# Designing a minibinder against a Rhizobium periplasmic heavy metal sensor

The target is a periplasmic heavy metal sensor from Rhizobium.

Target sequence: MKSLSEPDVDELTRGGGWGFAKPAELNGYPGPSHVLQMKDRLGLTDDQLLKVQEAFDLMQARASEEGKVFVEIERKLDAAFRSRAITESELRDLVATAEASRSRLRFIHLAAHLEVTQLLDAGQIAAYGKERGYSK

Starting binder: NQGPIEGETAEEFQRRRQYHIKLFFVEAGKLREELGVELSTEANMIIWRKIALRANSLSEEELRAFIREAILEYIRRNPEYQ

A model of the two together, with the target as the first chain:
């Protein structure tokens, strides 16, 4: 498959963000992965930590399963062009399926940032931005 | 919520937990295609917490059935999915 690199396939299948969460990350909506990584520096309560860990685990599993679906659709699209027999009707269906999967992937990551942000207070969000180098 | 079983390392527990969460989203995906329903992030968390209480005591076949019923019960009880 030529449309996805081996690192792309690896990241998608392990539920990595693949750049989807940038609108949230860069605008003050922390994500679960980095929040867990810096939990002590943010002063998470035990309850916050439990809920953020759960949000991460659910997001990662969901993103991994959808990432595999997306990779498989991209394999089909690559194979259809390699066949040199793709029809417009087939192209329309494959593109629609691929974009539906891509939409779900993007939502999965952004929704996790939205959920995690609701679990943190304003001071913790500010500390996150400082730790990530987004604020001075 | 069920923790590690006797003799299970932390890594083995985390892999088994990840596998159970995977089964949840596999069944949720089937129901999404069958019913056209997309569950919210909050709904997924609520339903998963119910499943996590029973997962260690169920076979895979039983767990899949339990997951499916838990999702359907949630949909039935929440008018936004009607």
């Amino acid at each position: 498959m030529k449309s996805l690199s081996e690192p792309d396939v690896d990241e998608l299948t392990r539920g990595g963000g693949w750049g989807f969460a940038k609108p949230a990350e860069l605008n003050g909506y922390p994500g679960p992965s980095h929040v867990l990584q810096m939990k002590d520096r943010l002063g998470l309560t035990d309850d916050q930590l439990l809920k953020v860990q759960e949000a991460f685990d659910l997001m990662q599993a969901r993103a991994s399963e959808e990432g595999k679906v997306f990779v498989e659709i991209e394999r089909k699209l690559d194979a259809a062009f390699r066949s040199r027999a793709i029809t417009e009707s087939e192209l329309r269906d494959l593109v629609a399926t691929a974009e539906a999967s891509r939409s779900r992937l993007r939502f999965i990551h952004l929704a996790a940032h939205l959920e995690v942000t609701q679990l943190l207070d304003a001071g913790q969000i500010a500390a996150y931005g400082k730790e990530r180098g987004y604020s001075k | 919520n069920q923790g590690p079983i006797e003799g299970e390392t932390a890594e083995e527990f985390q892999r088994r937990r990840q596998y159970h969460i995977k089964l949840f989203f596999v069944e949720a995906g089937k129901l999404r295609e069958e019913l056209g329903v997309e569950l919210s992030t909050e709904a997924n968390m609520i339903i998963w917490r119910k499943i996590a209480l029973r997962a260690n005591s169920l076979s895979e076949e039983e767990l899949r059935a339990f997951i499916r019923e838990a999702i359907l019960e949630y949909i039935r009880r929440n008018p936004e999915y009607q």

Every structure and binding outcome here comes from prediction, and none has been measured.

## Helix 2 and the loop leading into it

The first candidate is N44Q, in binder helix 2, where the asparagine only grazes target L58 and R62. If we introduce this change, predicted binding holds steady. The glutamine grazes the same residues while contacts elsewhere reshuffle, so the extra length seems to offer little. The starting design remains the reference, the best design so far and the one each candidate is built on and compared with.

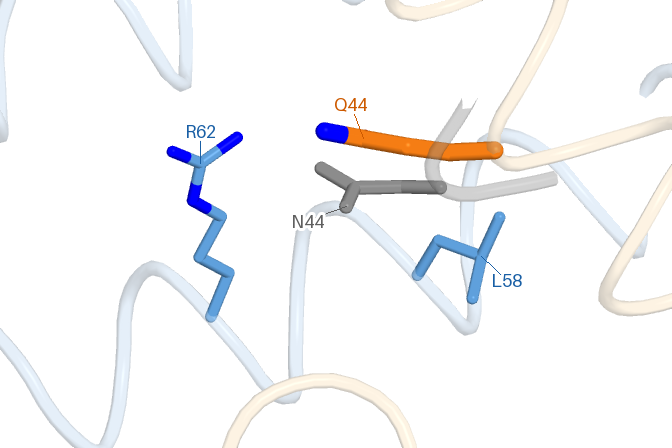
N44Q beside target L58 and R62, with the old side chain in gray, the new one in orange and target residues in blue. The close-ups each come from a single predicted structure, whose polar contacts are dashed; the text follows the consensus of the predictions, so the two can differ.

E38R reverses the charge of a loop glutamate that forms a salt bridge with target R62. In this variant, predicted recognition of the target is poorer. The new arginine finds no lasting partner, and the likely cost is trading an attraction to R62 for a like charge.

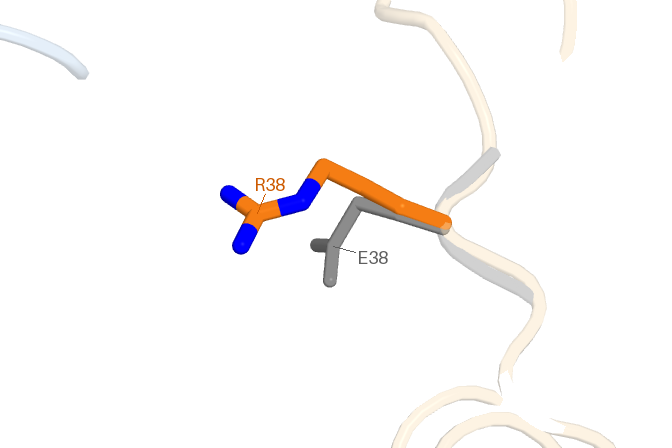
E38R, with the reference binder overlaid on the new pose and no target residue near enough to draw.

Next door, L39W enlarges a loop leucine that just brushes target R62. Swapped into the reference, the change is predicted to impair binding. The tryptophan makes no stable contact and the binder docks differently, perhaps because the loop cannot house so large a ring in its original position.

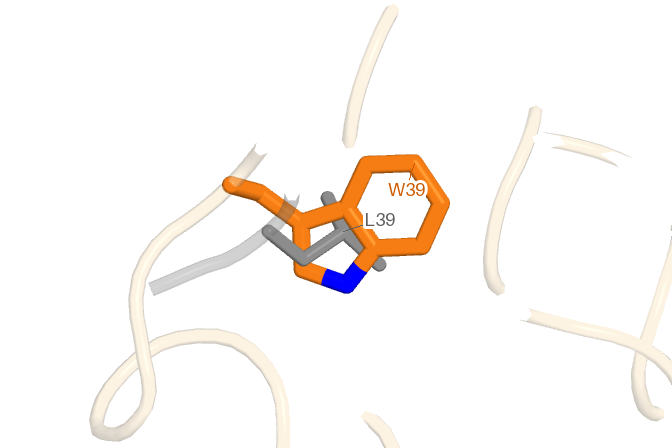
L39W, with the reference binder superimposed on the new pose and no target residue in drawing range.

M45R replaces a helix 2 methionine that lies against target E54, L58 and E115. With this change, we see much tighter predicted binding. The arginine still rests on E54 and now forms a salt bridge with E115. In the binder's loop, E38 gains contact with target R104, and L39 gains a backbone hydrogen bond to target R62. Arginine probably suits this acidic patch because it keeps a long stem for packing and adds a positive tip. M45R is carried forward as the new reference.

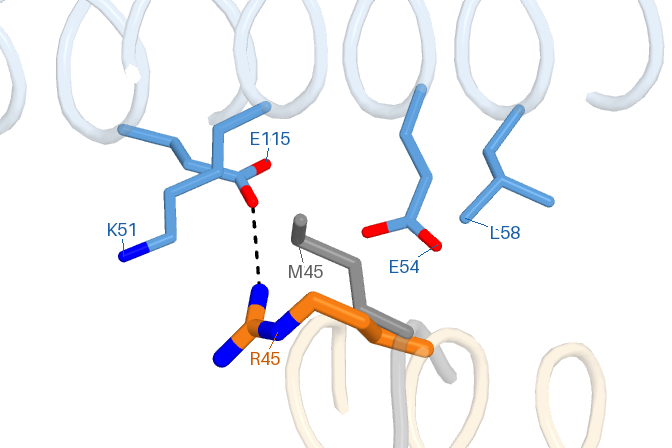
M45R among target K51, E54, L58 and E115.

One turn along, R49H changes an arginine that both leans on target E54 and pairs with its charge. The variant is predicted to recognize the target less well. Histidine keeps the packing and makes a hydrogen bond to E54, but the salt bridge is gone. A shorter, mostly neutral side chain appears to be a poorer partner for this carboxylate, and binder R49 stays.

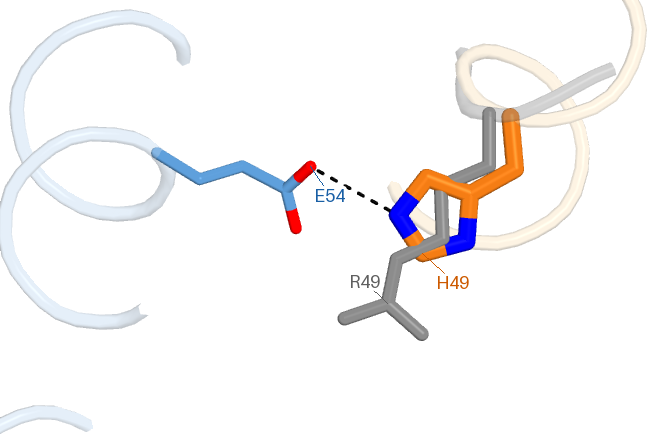
R49H next to target E54.

## Helix 1

Q18N shortens a glutamine that has no consistent contact with the target. Placed in the reference, it does not appreciably alter predicted binding. The asparagine lightly touches target D57, and binder Q14 picks up a hydrogen bond to that same aspartate. Such peripheral polar contacts may be worth little in competition with water. The change is not kept.

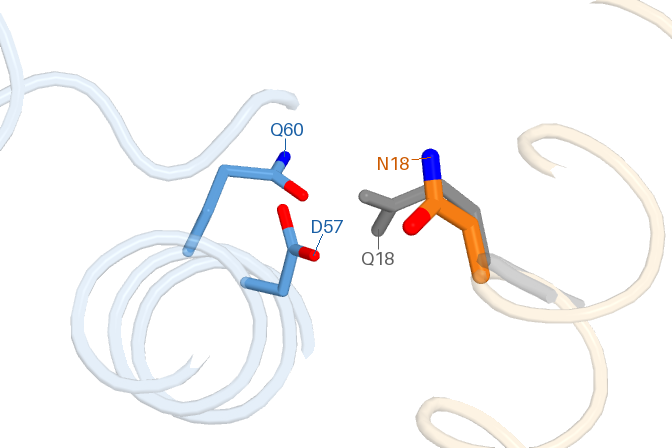
Q18N with target D57 and Q60.

R32P removes an arginine that forms a salt bridge with target E66 and lies against target R104 despite their like charges. If we put proline here, the model gives looser binding. The proline has no steady hold on the target. Some contacts appear elsewhere, including a salt bridge from binder K22 to target E65, but binder E38 loses its pairing with target R62. The missing arginine contacts plausibly contribute, as may proline's tendency to disturb a helix.

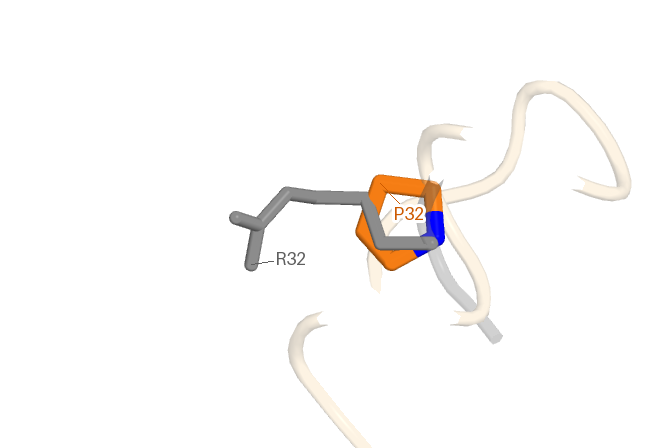
R32P, with the reference binder laid over the new pose and no target residue close enough to show.

F25E puts an acid in place of a phenylalanine whose ring covers target L58, A61 and R62. In this variant, predicted recognition is far poorer. No reliable docking arrangement emerges, so there are no new contacts to interpret. Although R62 might look like a partner for glutamate, the surface here probably needs a nonpolar cover over the leucine, the alanine and the arginine's stem.

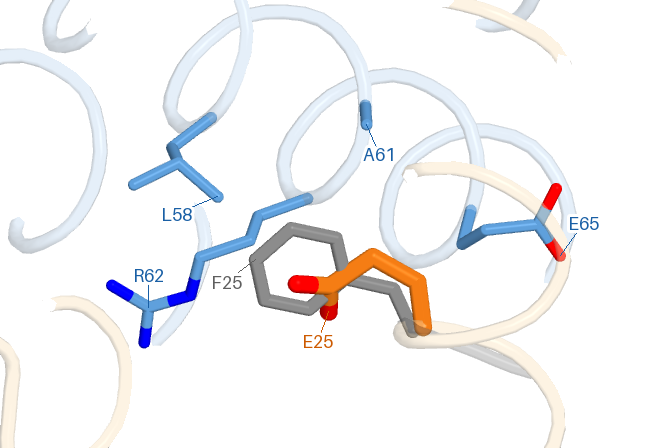
F25E with target L58, A61, R62 and E65.

I21Y changes an isoleucine nestled against target D57, L58 and A61. Swapped into the reference, it severely impairs predicted binding. The binder can no longer be placed with confidence. The likeliest reading is that the helices approach too closely here to admit a long, rigid aromatic side chain.

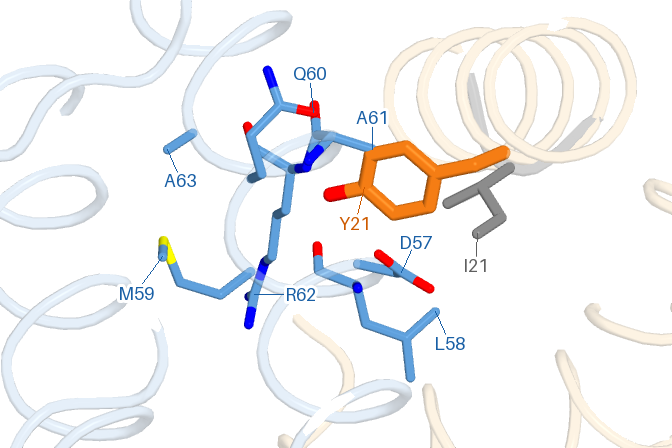
I21Y laid onto the reference pose, with target residues including D57, L58, A61 and R62.

## Helix 3

I67V trims an isoleucine that makes no sustained contact with the target. When we introduce it, computed binding stays about level. Valine does not engage the target either, which probably explains the indifference. Binder R45 loses its packing against target E54 at no evident cost. The reference still carries only M45R.

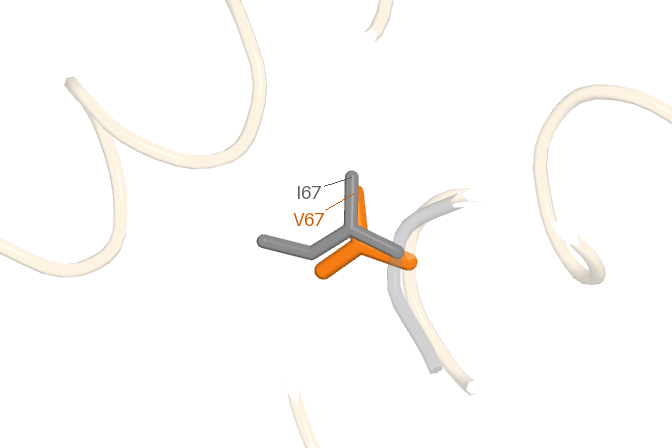
I67V, with no target residue near enough to draw.

## Helix 1 and the adjoining loop

G29I adds a side chain where a helix 1 glycine has no steady contact with the target. In this variant, predicted recognition is better. The isoleucine reaches target E65 and V69, binder F25 extends its contact to target E65, and binder E38 gains a salt bridge with target R104. The branched hydrocarbon seems to fill unused space, and replacing glycine may also steady the helix. The reference becomes M45R+G29I.

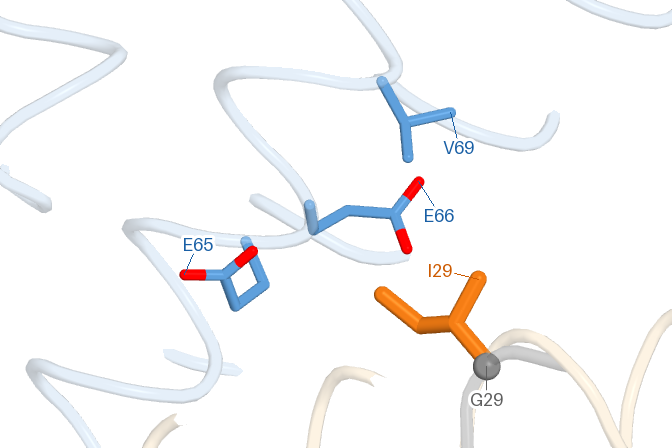
G29I facing target E65, E66 and V69.

I21G strips away the side chain that sits against target D57, L58 and A61. Made in the new reference, the change sharply weakens modelled binding. Glycine retains only a glancing contact with A61. Taken with the tyrosine result, this suggests a site that needs filling but has limited room, which a medium-sized aliphatic residue fits well.

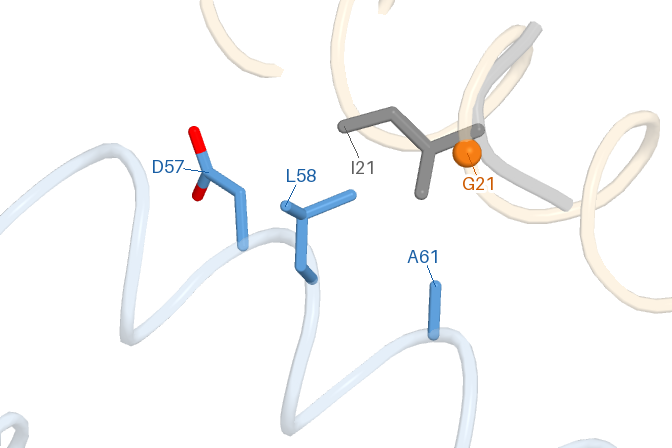
I21G with target D57, L58 and A61.

E38D shortens the loop glutamate, which now forms salt bridges with target R62 and R104 and also rests against R104. If we make this change, we see essentially unchanged predicted binding. Aspartate keeps the bridge to R62 and gives up R104. Alongside E38R, this implies that a negative charge facing R62 matters more than reach. The reference keeps its glutamate.

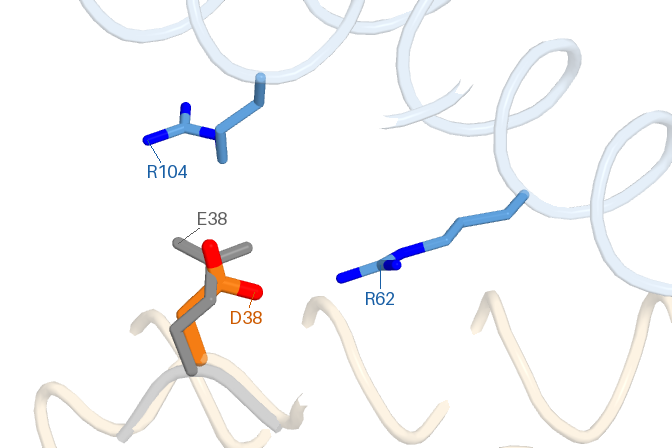
E38D near target R62 and R104.

I21Y comes up again, now with G29I present, and the isoleucine it replaces still contacts target D57, L58 and A61. Predicted recognition in this variant is far poorer. Once more there is no trustworthy pose, so the added packing further along the helix apparently cannot make up for a poor fit here.

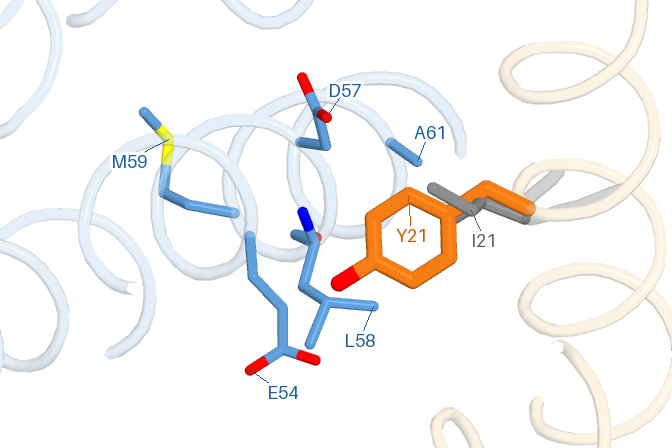
I21Y overlaid on the pose of the M45R+G29I reference, with target E54, D57, L58, M59 and A61.

R32E reverses the charge of the arginine that pairs with target E66 while lying beside the positive target R104. Brought into the reference, it is predicted to impair binding. The glutamate forms a salt bridge with target R62 instead, and binder E38 loses its own bridge to that residue. Binder K22 and F25 also come away from target E65. The new acid may simply compete for a partner already in use. Since proline also forfeits the E66 and R104 contacts, those appear to be worth the nearby like charge.

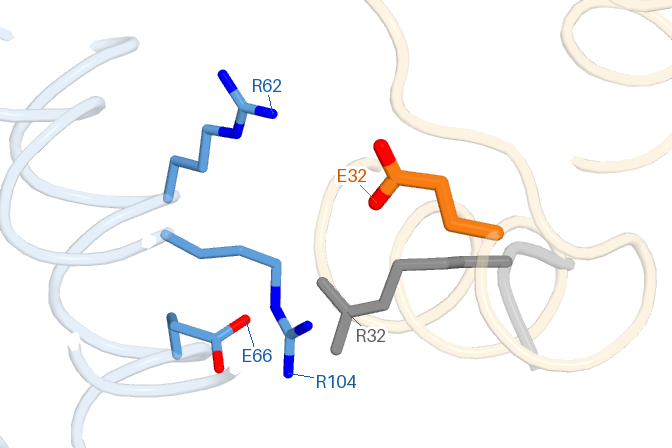
R32E among target R62, E66 and R104.

Q14K places a positive charge early in helix 1, where the glutamine has no regular partner on the target. With the lysine in, expected binding is about the same. It finds no partner either and presumably stays in solvent, and the reference is unchanged.

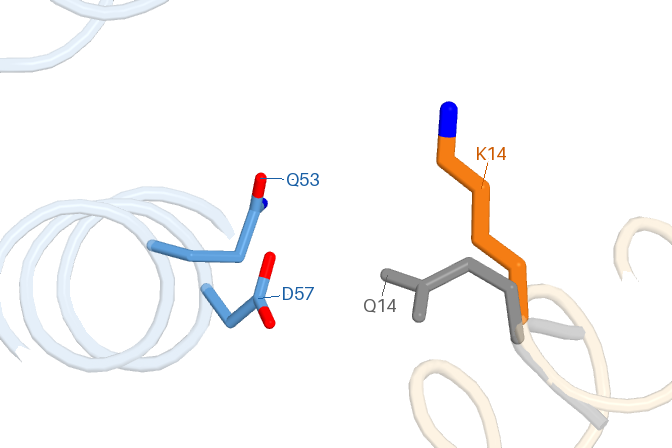
Q14K with target Q53 and D57.

R17F replaces an arginine that lies along target D57 and forms a salt bridge with it. The variant shows much poorer predicted recognition. Phenylalanine makes no lasting contact, and the binder adopts a different pose. The charge pair probably helps fix this end of the helix in register, something a nonpolar ring cannot do against an aspartate.

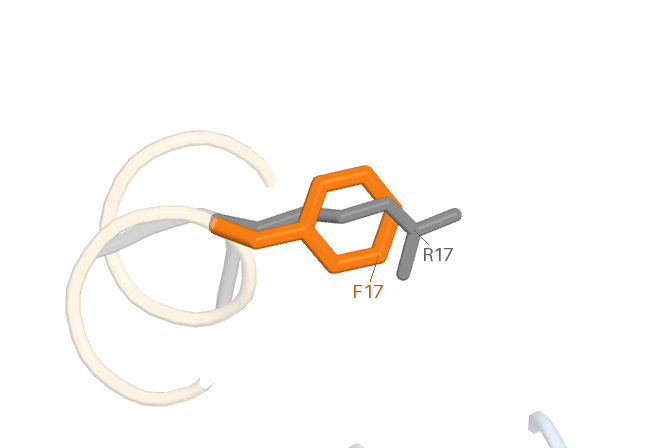
R17F, with the reference binder superimposed on the new pose and no target residue close enough to draw.

## The far end of helix 2

L53E puts a charge in place of a leucine with no persistent target contact. Swapped into the reference, it leaves predicted binding much as it was. The glutamate also stays clear of the target, suggesting that this position lies outside the working interface. The change is not carried forward.

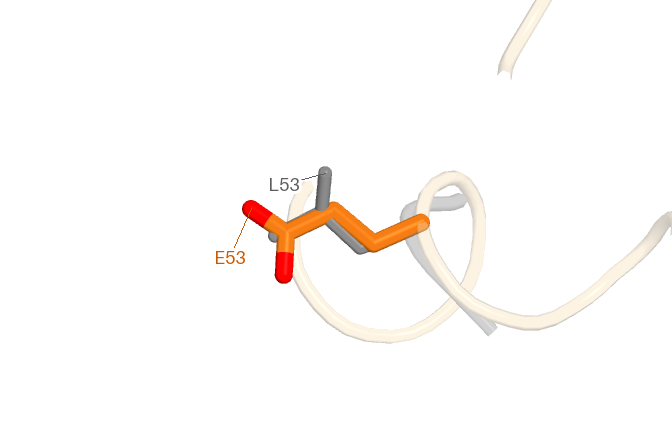
L53E, with no target residue within drawing range.

## The whole interface

The best design is M45R+G29I. Its predicted binding is far better than that of the starting design, and its interface is modelled with confidence.

Final binder: NQGPIEGETAEEFQRRRQYHIKLFFVEAIKLREELGVELSTEANRIIWRKIALRANSLSEEELRAFIREAILEYIRRNPEYQ

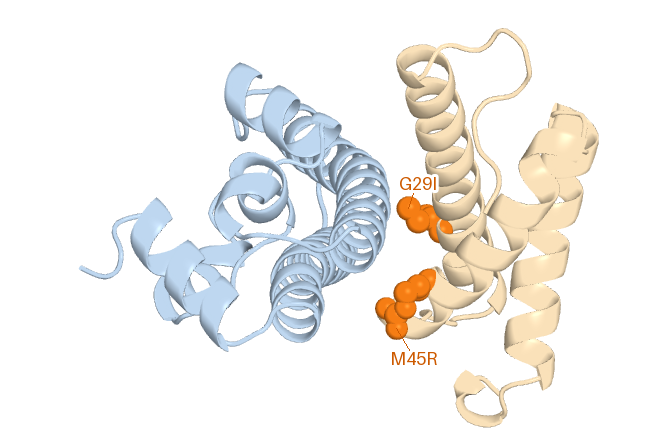
The whole final complex, with the target in pale blue, the binder in pale orange and the side chains changed by M45R+G29I as orange spheres.

The predictions favor a well-fitted nonpolar stripe along binder helix 1. Position 21 does best with a medium aliphatic side chain against target D57, L58 and A61, and position 25 with a hydrophobic ring over target L58, A61, R62 and E65. A branched hydrophobic residue at 29 extends the stripe to target V69. Binder K22 and V26 against target E65, and binder W48 against target L58, add to the packing, though no candidate tests them.

Around that stripe, the predictions favor complementary charges: binder arginines at 17, 32, 45 and 49, facing target D57, E66, E115 and E54 respectively, and either acid at binder position 38, facing target R62. They argue against emptying or overfilling binder position 21, putting an acid at 25, crowding the loop with tryptophan at 39, or removing or reversing the paired charges. The changes tried at binder positions 14, 18, 44, 53 and 67 make little difference. The predicted gains come from matching the target's acidic patch with a positive side chain and from filling the space beside the existing hydrophobic contacts.